Engineer: The target is a DUF1824 family protein from Pseudomonas: MDTCQSFSTVEIKNLVFQHLCDCSPAQQVVFAACRVPFYACTRLRFGEPEDVLVVAELPNGILYFGEGDEGFGLGLPDGQGRLHCQGQYALALTQALSRAGFHR

The starting binder is a nanobody: QVQLVESGGGLVQTGDSLRLSCAASGRTFGILFLGWFRQAPGKERELVAAIVLRDGKPYYADFAKGRFTISRDNAKNMLYLRMSSLKPEDTAVYYCAALQAIPRGGRILYVEYWGQGTQVTVSS

Backbone model:
Amino acid sequence: MDTCQSFSTVEIKNLVFQHLCDCSPAQQVVFAACRVPFYACTRLRFGEPEDVLVVAELPNGILYFGEGDEGFGLGLPDGQGRLHCQGQYALALTQALSRAGFHR
Amino acid sequence: QVQLVESGGGLVQTGDSLRLSCAASGRTFGILFLGWFRQAPGKERELVAAIVLRDGKPYYADFAKGRFTISRDNAKNMLYLRMSSLKPEDTAVYYCAALQAIPRGGRILYVEYWGQGTQVTVSS
């Protein structure tokens, strides 16, 4: 039953690094200041739960990586440990940071 | 809760050096980064350099690399920007800035602080 491939923590760290190379210096500072040890969280999208990996806690949202999306998104915590998806997901890191108010 | 006061700006000539200072005071626990931003008239505010306090690493905008050095004196709560090889395009108001994380009842409040700015003018 374990036929699906998922990203390891090392693979996600490498992917984040690759995406940071396309971020502006200001975006890199914000990410470096707000990054957290990666942890799993449940995202609600159209009421459906999905596991995502939190990579940073920004002033205005939780920045996560969605393995199924192969991309980043923003969520707001609901007080029960889940994230409500905010707008677009499956973004490049620079796009997700820009949507959080940290433009290139 | 945090106050940032810049100093050290002025009128200089192309090729000169200048050191900006920023005094941070108040409740400074939880600061995530300290940095310098600049804004020329009619342009967007842009990062010059910052130190992320978690790792102590400096970050520089491309135009600042090799010419500007950011440093911090924890004992004096001071942030410095040494600028060398100044050019007319470096003319701007330079702002000290901080981002602070404040625990509030199981949540984190994030607050931005900005100084009033110090003018740097580089003549030809």

Where does it sit?

Analyst: Mostly on a helical patch. Binder residues Phe33, Ala50, Val52 and Tyr59 surround the target's Val29, and framework Leu47 covers target Pro25 and Ala26. Binder Arg54 meets target Arg35, while CDR3 reaches target Glu57 through Pro59. Numbering is sequential along each chain and follows no antibody scheme. All structures and effects on binding are computed predictions, not measurements.

Engineer: What comes of lysine in place of Tyr110 and threonine in place of Val111, in CDR3?

Analyst: The pair is expected to help, and becomes the incumbent, the design that further mutations build on. Lysine keeps tyrosine's hydrogen bond to the target's Glu57 backbone and its contact with Pro59, but leaves Leu58. Binder Arg54 gains a hydrogen bond to the target's Ala32 backbone. Position 111 has no stable contact either way, though neither mutation can be credited alone.

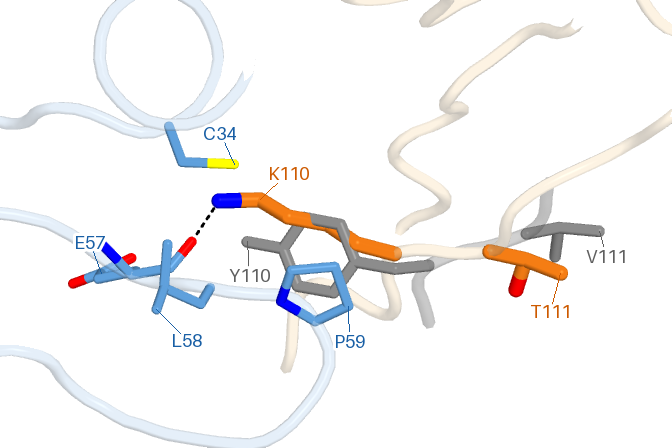
Lysine in place of Tyr110 and threonine in place of Val111, old side chains gray and new orange, with target Cys34, Glu57, Leu58 and Pro59 in blue. Throughout, dashed lines are the polar contacts of just the one model drawn; some don't hold up in repeat predictions, and the text doesn't count them.

Engineer: And aspartate in place of Pro103?

Analyst: That is expected to help, and it is kept. Neither residue at this CDR3 position steadily touches the target, so contacts don't explain the gain.

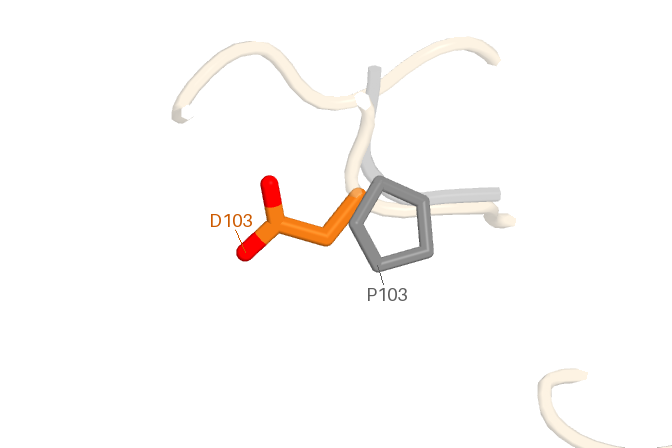
Aspartate in place of Pro103, with no target residue near enough to draw.

Engineer: How about threonine in place of Leu99 with isoleucine in place of Glu112?

Analyst: They are expected to hurt badly, so the incumbent stays. In CDR3, Leu99 grazes target Ala33, Cys34 and Pro59, and Glu112 brushes target Phe102. The variant cannot be placed reliably. Such light contacts suggest that one or both residues may matter more for the loop's shape.

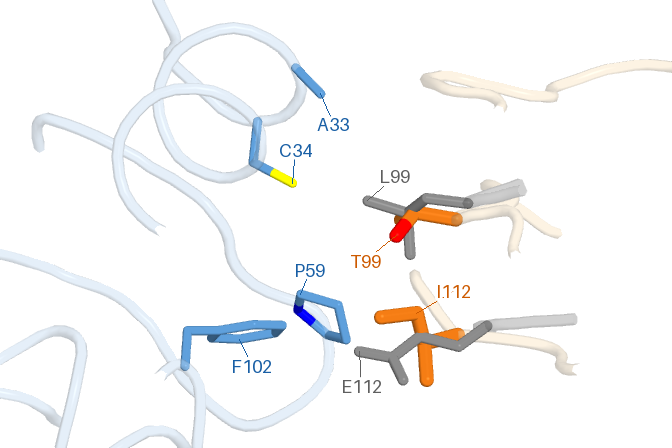
Threonine in place of Leu99 and isoleucine in place of Glu112, with target Ala33, Cys34, Pro59 and Phe102.

Engineer: What does aspartate in place of the binder's Phe29 do?

Analyst: It is expected to help and joins the incumbent. This CDR1 position has no lasting target contact before or after, leaving the reason open.

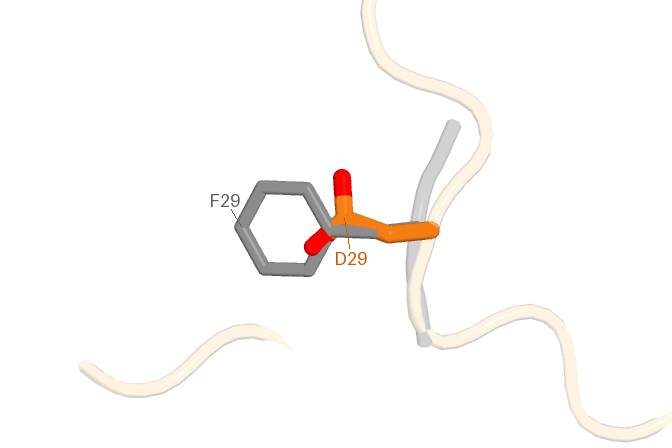
Aspartate in place of Phe29, with no target residue within drawing range.

Engineer: Take methionine in place of Leu32 and glutamine in place of Arg54.

Analyst: This round is expected to hurt severely. In CDR1, methionine rests against target Ala33 and Cys34, where leucine only skims Ala33. In CDR2, glutamine keeps the hydrogen bond to the target's Ala32 backbone but loses the backbone bond and packing at Arg35. Arginine's reach may be worth the cost of two neighboring positive charges, although methionine could share the blame.

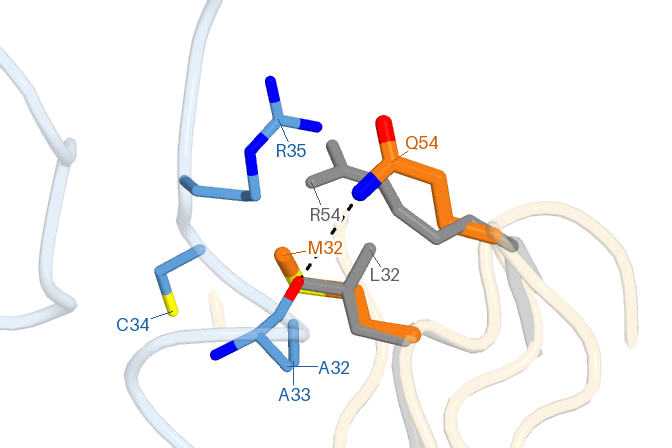
Glutamine in place of Arg54 and methionine in place of Leu32, with target Ala32 through Arg35.

Engineer: And tyrosine in place of Leu32, with serine in place of Tyr59?

Analyst: Those are also expected to hurt greatly, and no dependable binding arrangement emerges. Tyr59 in CDR2 lies across target Gln28, Val29 and Ala32, a surface serine is probably too small to cover. A ring at binder position 32 might also crowd the helix.

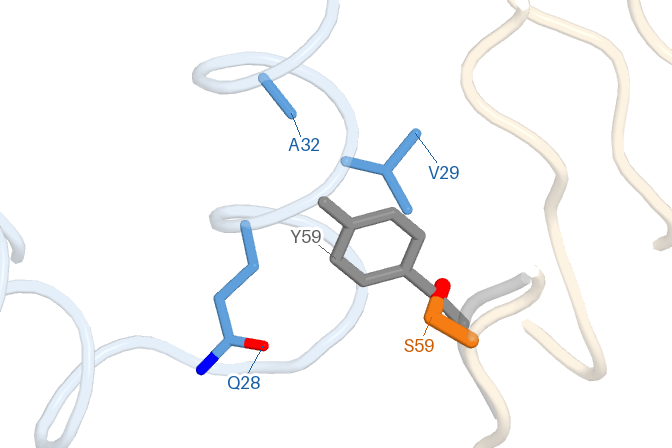
Serine in place of Tyr59, overlaid on the earlier pose, with target Gln28, Val29 and Ala32.

Engineer: What about glycine in place of Phe33 and valine in place of Arg54?

Analyst: They are expected to hurt heavily, leaving the binder's position uncertain. Glycine removes the CDR1 ring that covers target Val29 and Ala33, and valine's side chain cannot hydrogen-bond to the target's Ala32 and Arg35 backbone. Either loss could be responsible.

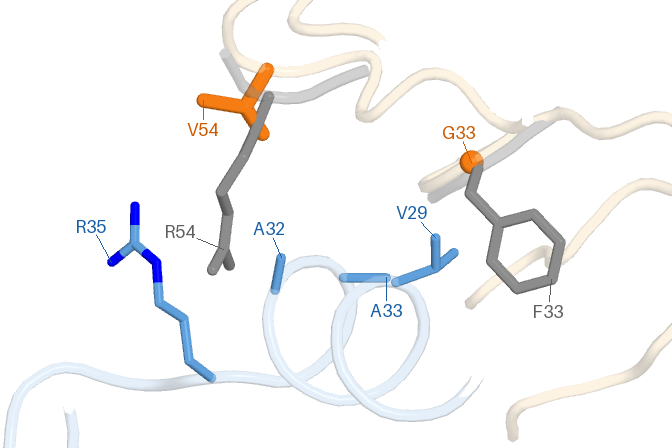
Valine in place of Arg54 and glycine in place of Phe33, overlaid on the earlier pose, with target Val29, Ala32, Ala33 and Arg35.

Engineer: How does tryptophan in place of Val52 fare?

Analyst: This single mutation is expected to hurt a great deal. Val52 in CDR2 fits against target Val29, Ala32 and Ala33, whereas tryptophan yields no convincing complex. Alanines let a helix approach closely, which probably leaves no room for a double ring.

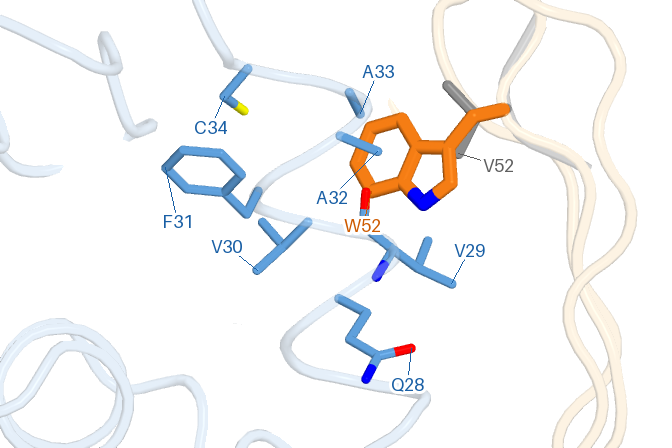
Tryptophan in place of Val52, overlaid on the earlier pose, with target Gln28 through Cys34.

Engineer: Suppose we have isoleucine in place of Phe33 and aspartate in place of Glu112.

Analyst: That is expected to hurt sharply. Isoleucine still meets target Val29 and Ala33 and adds Val30, while the shorter aspartate loses the faint touch on target Phe102. Touching more residues need not mean fitting better: a branched chain may be a poor substitute for a flat ring, though its effect isn't isolated here.

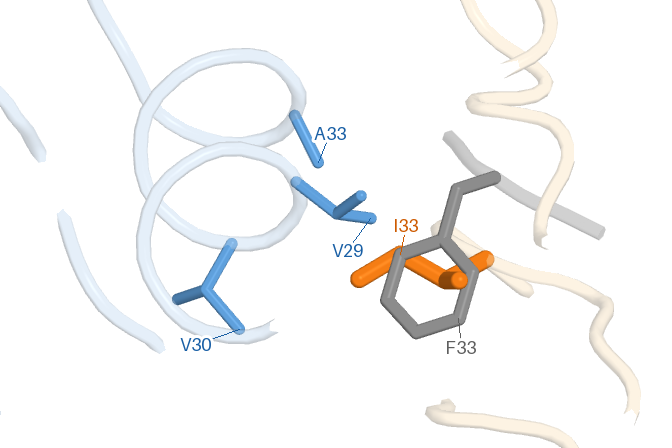
Isoleucine in place of Phe33, with target Val29, Val30 and Ala33.

Engineer: What if tryptophan in place of Val52 comes with methionine in place of Glu112?

Analyst: Again it is expected to hurt badly, with no trustworthy placement. Tryptophan alone already does that, so crowding at the target helix is a sufficient guess. The round says little about Glu112's light contact with target Phe102.

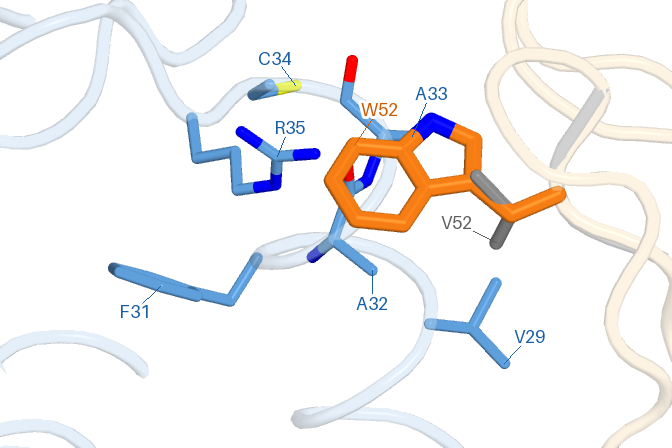
Tryptophan in place of Val52, overlaid on the earlier pose, with target Val29 and Phe31 through Arg35.

Engineer: And leucine in place of Phe33, plus isoleucine in place of Arg54?

Analyst: Together they are expected to hurt severely. Leucine holds target Val29 but loses Ala33, and binder Val52 slips off Val29. Isoleucine only grazes target Ala32 and Arg35, without arginine's hydrogen bonds. Binder Asp55 gains a salt bridge to target Arg35, apparently too little compensation.

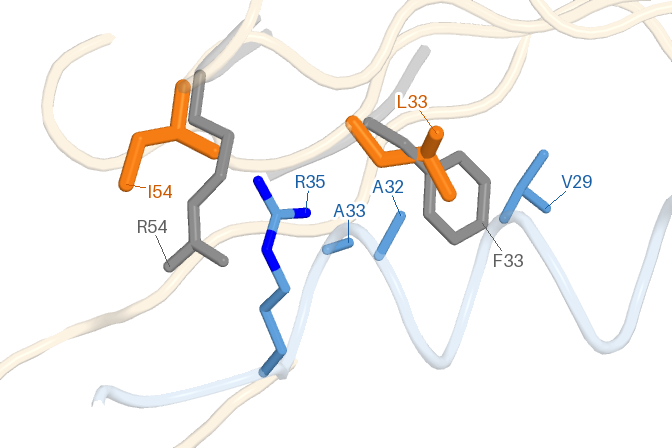
Isoleucine in place of Arg54 and leucine in place of Phe33, with target Val29, Ala32, Ala33 and Arg35.

Engineer: What follows from glycine in place of Ile102 and aspartate in place of Leu109?

Analyst: These CDR3 mutations are expected to help, and both enter the incumbent. Neither position holds a steady contact before or after, but binder Arg107 now hydrogen-bonds to target Tyr39 and lies against Glu57 and Ile62. The loop may settle differently, bringing that arginine onto the target's strands.

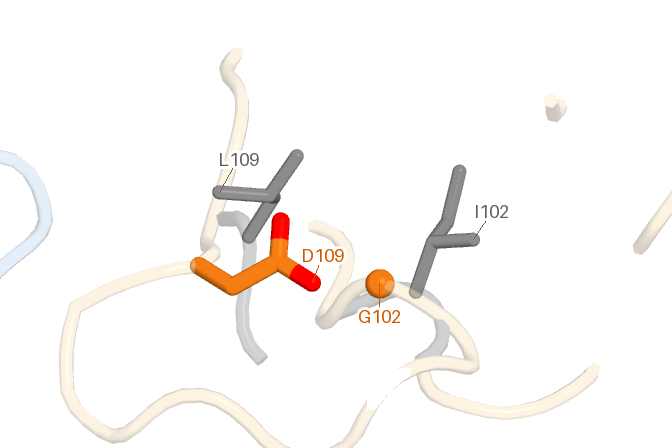
Glycine in place of Ile102 and aspartate in place of Leu109, with no target residue close enough to show.

Engineer: How about lysine in place of Arg107 and leucine in place of Ile108?

Analyst: They are expected to make little difference, so the incumbent stands. Lysine retains the bond to target Tyr39 and contacts with Glu57 and Ile62, but loses Pro77. Leucine keeps target Gly61 and Ile62 and trades Leu58 for Pro77. Similar chemistry seems to cover much the same surface.

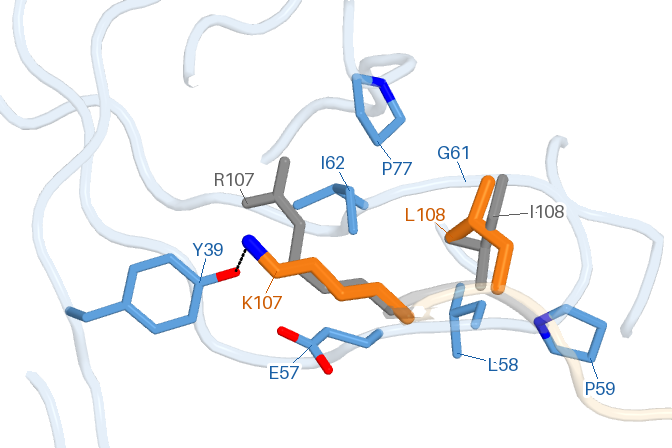
Leucine in place of Ile108 and lysine in place of Arg107, with target residues including Tyr39, Glu57, Leu58, Ile62 and Pro77.

Engineer: Consider alanine in place of Phe33 with serine in place of Tyr59.

Analyst: That combination is expected to hurt greatly, and the binder finds no reliable seat. Both rings flanking target Val29 are gone, presumably taking with them the packing on Gln28, Ala32 and Ala33.

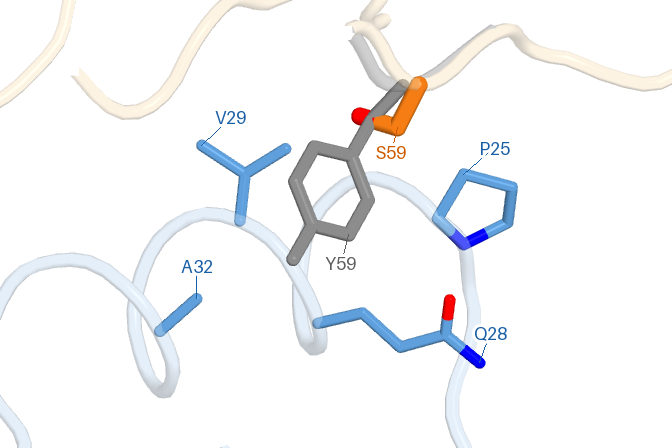
Serine in place of Tyr59, overlaid on the earlier pose, with target Pro25, Gln28, Val29 and Ala32.

Engineer: And tryptophan in place of Tyr59?

Analyst: By itself it is expected to hurt badly. Tryptophan keeps target Val29 and reaches Pro25, but gives up Gln28 and Ala32. Binder Ile108 picks up target Pro59 without rescuing the design. The position appears to need tyrosine's particular fit along the helix, beyond being aromatic.

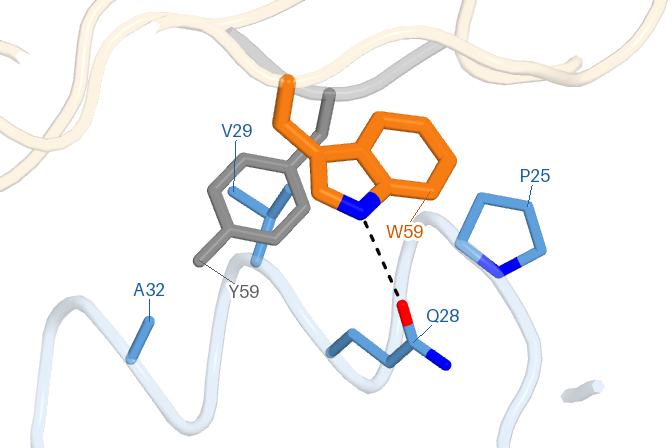
Tryptophan in place of Tyr59, with target Pro25, Gln28, Val29 and Ala32.

Engineer: What of serine in place of Phe33 and histidine in place of Leu99?

Analyst: They are expected to hurt heavily, with no well-defined complex. In the incumbent, Phe33 covers target Val29 and Ala33, and Leu99 rests on target Pro59. Both mutations offer polar groups to nonpolar surfaces, a likely mismatch.

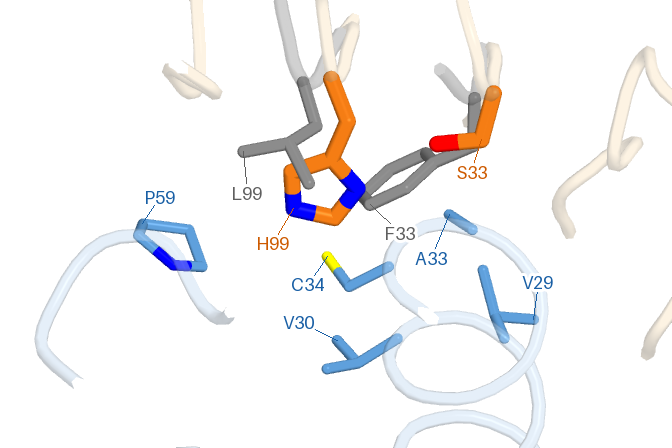
Histidine in place of Leu99 and serine in place of Phe33, with target Val29, Val30, Ala33, Cys34 and Pro59.

Engineer: How do arginine in place of Asp109 and tyrosine in place of Lys110 turn out?

Analyst: The pair is expected to hurt severely. The binder shifts, and tyrosine keeps target Pro59 and gains Phe102, but lacks lysine's Cys34 contact and Glu57 backbone bond. Binder Arg107 loses target Tyr39 and Glu57, and binder Phe33 loses target Ala33. Tyr110 makes that backbone bond in the starting design, so the charge reversal at 109 may contribute, despite having no stable contact itself.

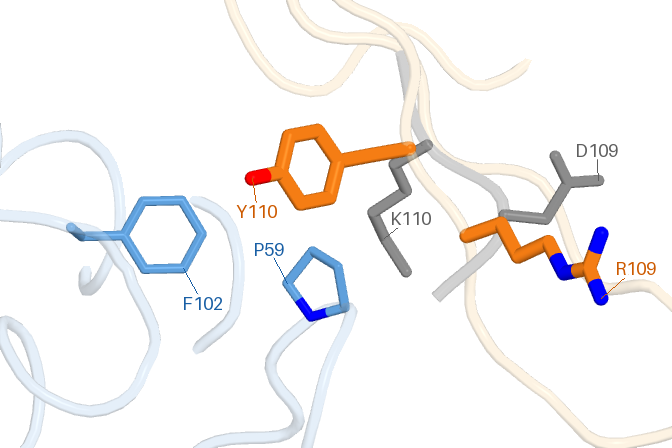
Tyrosine in place of Lys110 and arginine in place of Asp109, the old binder overlaid on the new pose, with target Pro59 and Phe102.

Engineer: And leucine in place of Phe33 with lysine in place of Arg107?

Analyst: This is expected to hurt, and is not kept. Leucine loses target Ala33, while binder Ala50 and Val52 come off target Val29. Lysine holds target Glu57 and Ile62 but misses Tyr39 and Pro77. Since lysine is tolerated alongside Leu108, suspicion falls more on the missing ring, without proof.

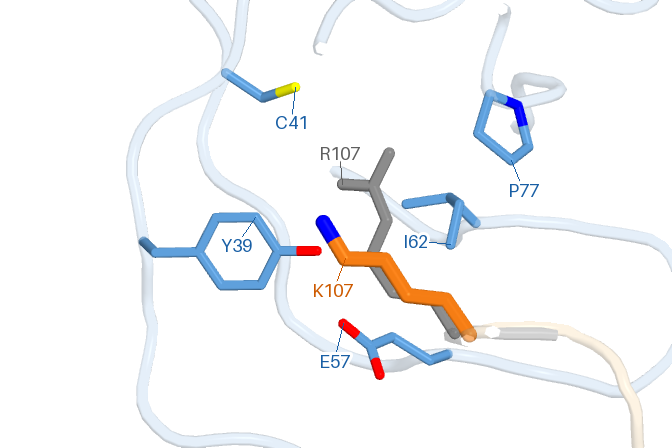
Lysine in place of Arg107, with target Tyr39, Cys41, Glu57, Ile62 and Pro77.

Engineer: Which design is best overall?

Analyst: This one, predicted to bind far better than the start: QVQLVESGGGLVQTGDSLRLSCAASGRTDGILFLGWFRQAPGKERELVAAIVLRDGKPYYADFAKGRFTISRDNAKNMLYLRMSSLKPEDTAVYYCAALQAGDRGGRIDKTEYWGQGTQVTVSS

It carries Asp29, Gly102, Asp103, Asp109, Lys110 and Thr111. Of these, only Lys110 steadily touches the target in the confidently modelled interface.

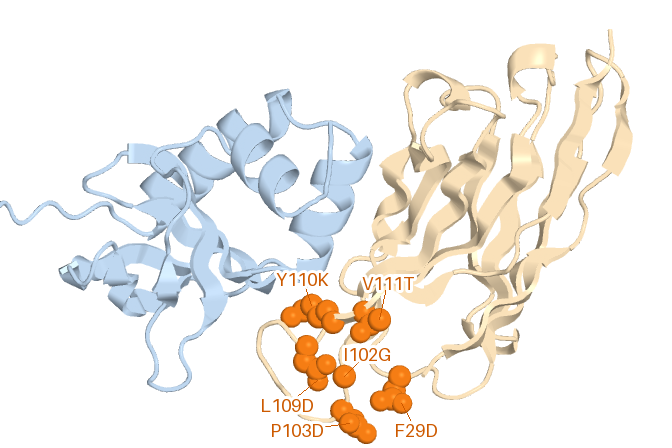
The whole final complex, target pale blue and binder pale orange, with side chains that differ from the start as orange spheres.

Engineer: So what does this target want from a binder?

Analyst: The predictions favor a close nonpolar fit around the target's Val29, Ala32 and Ala33, made by the binder's Phe33 and Tyr59 rings and its compact Ala50 and Val52, with Leu47 alongside. They also favor a long hydrogen-bond donor, Arg54, reaching the target backbone despite the like charge on target Arg35.

In CDR3, they favor a long basic side chain at 107 for target Tyr39, a branched aliphatic one at 108 for target Gly61 and Ile62, Leu99 on target Pro59, and Lys110 at the target's Glu57 backbone. At several loop positions outside the interface, they prefer aspartate or other small residues to hydrophobic ones. What they advise against is tryptophan at 52 or 59 and, judging only from paired mutations, replacing Phe33 or Leu99, shortening Arg54 or Tyr59, or combining Arg109 with Tyr110.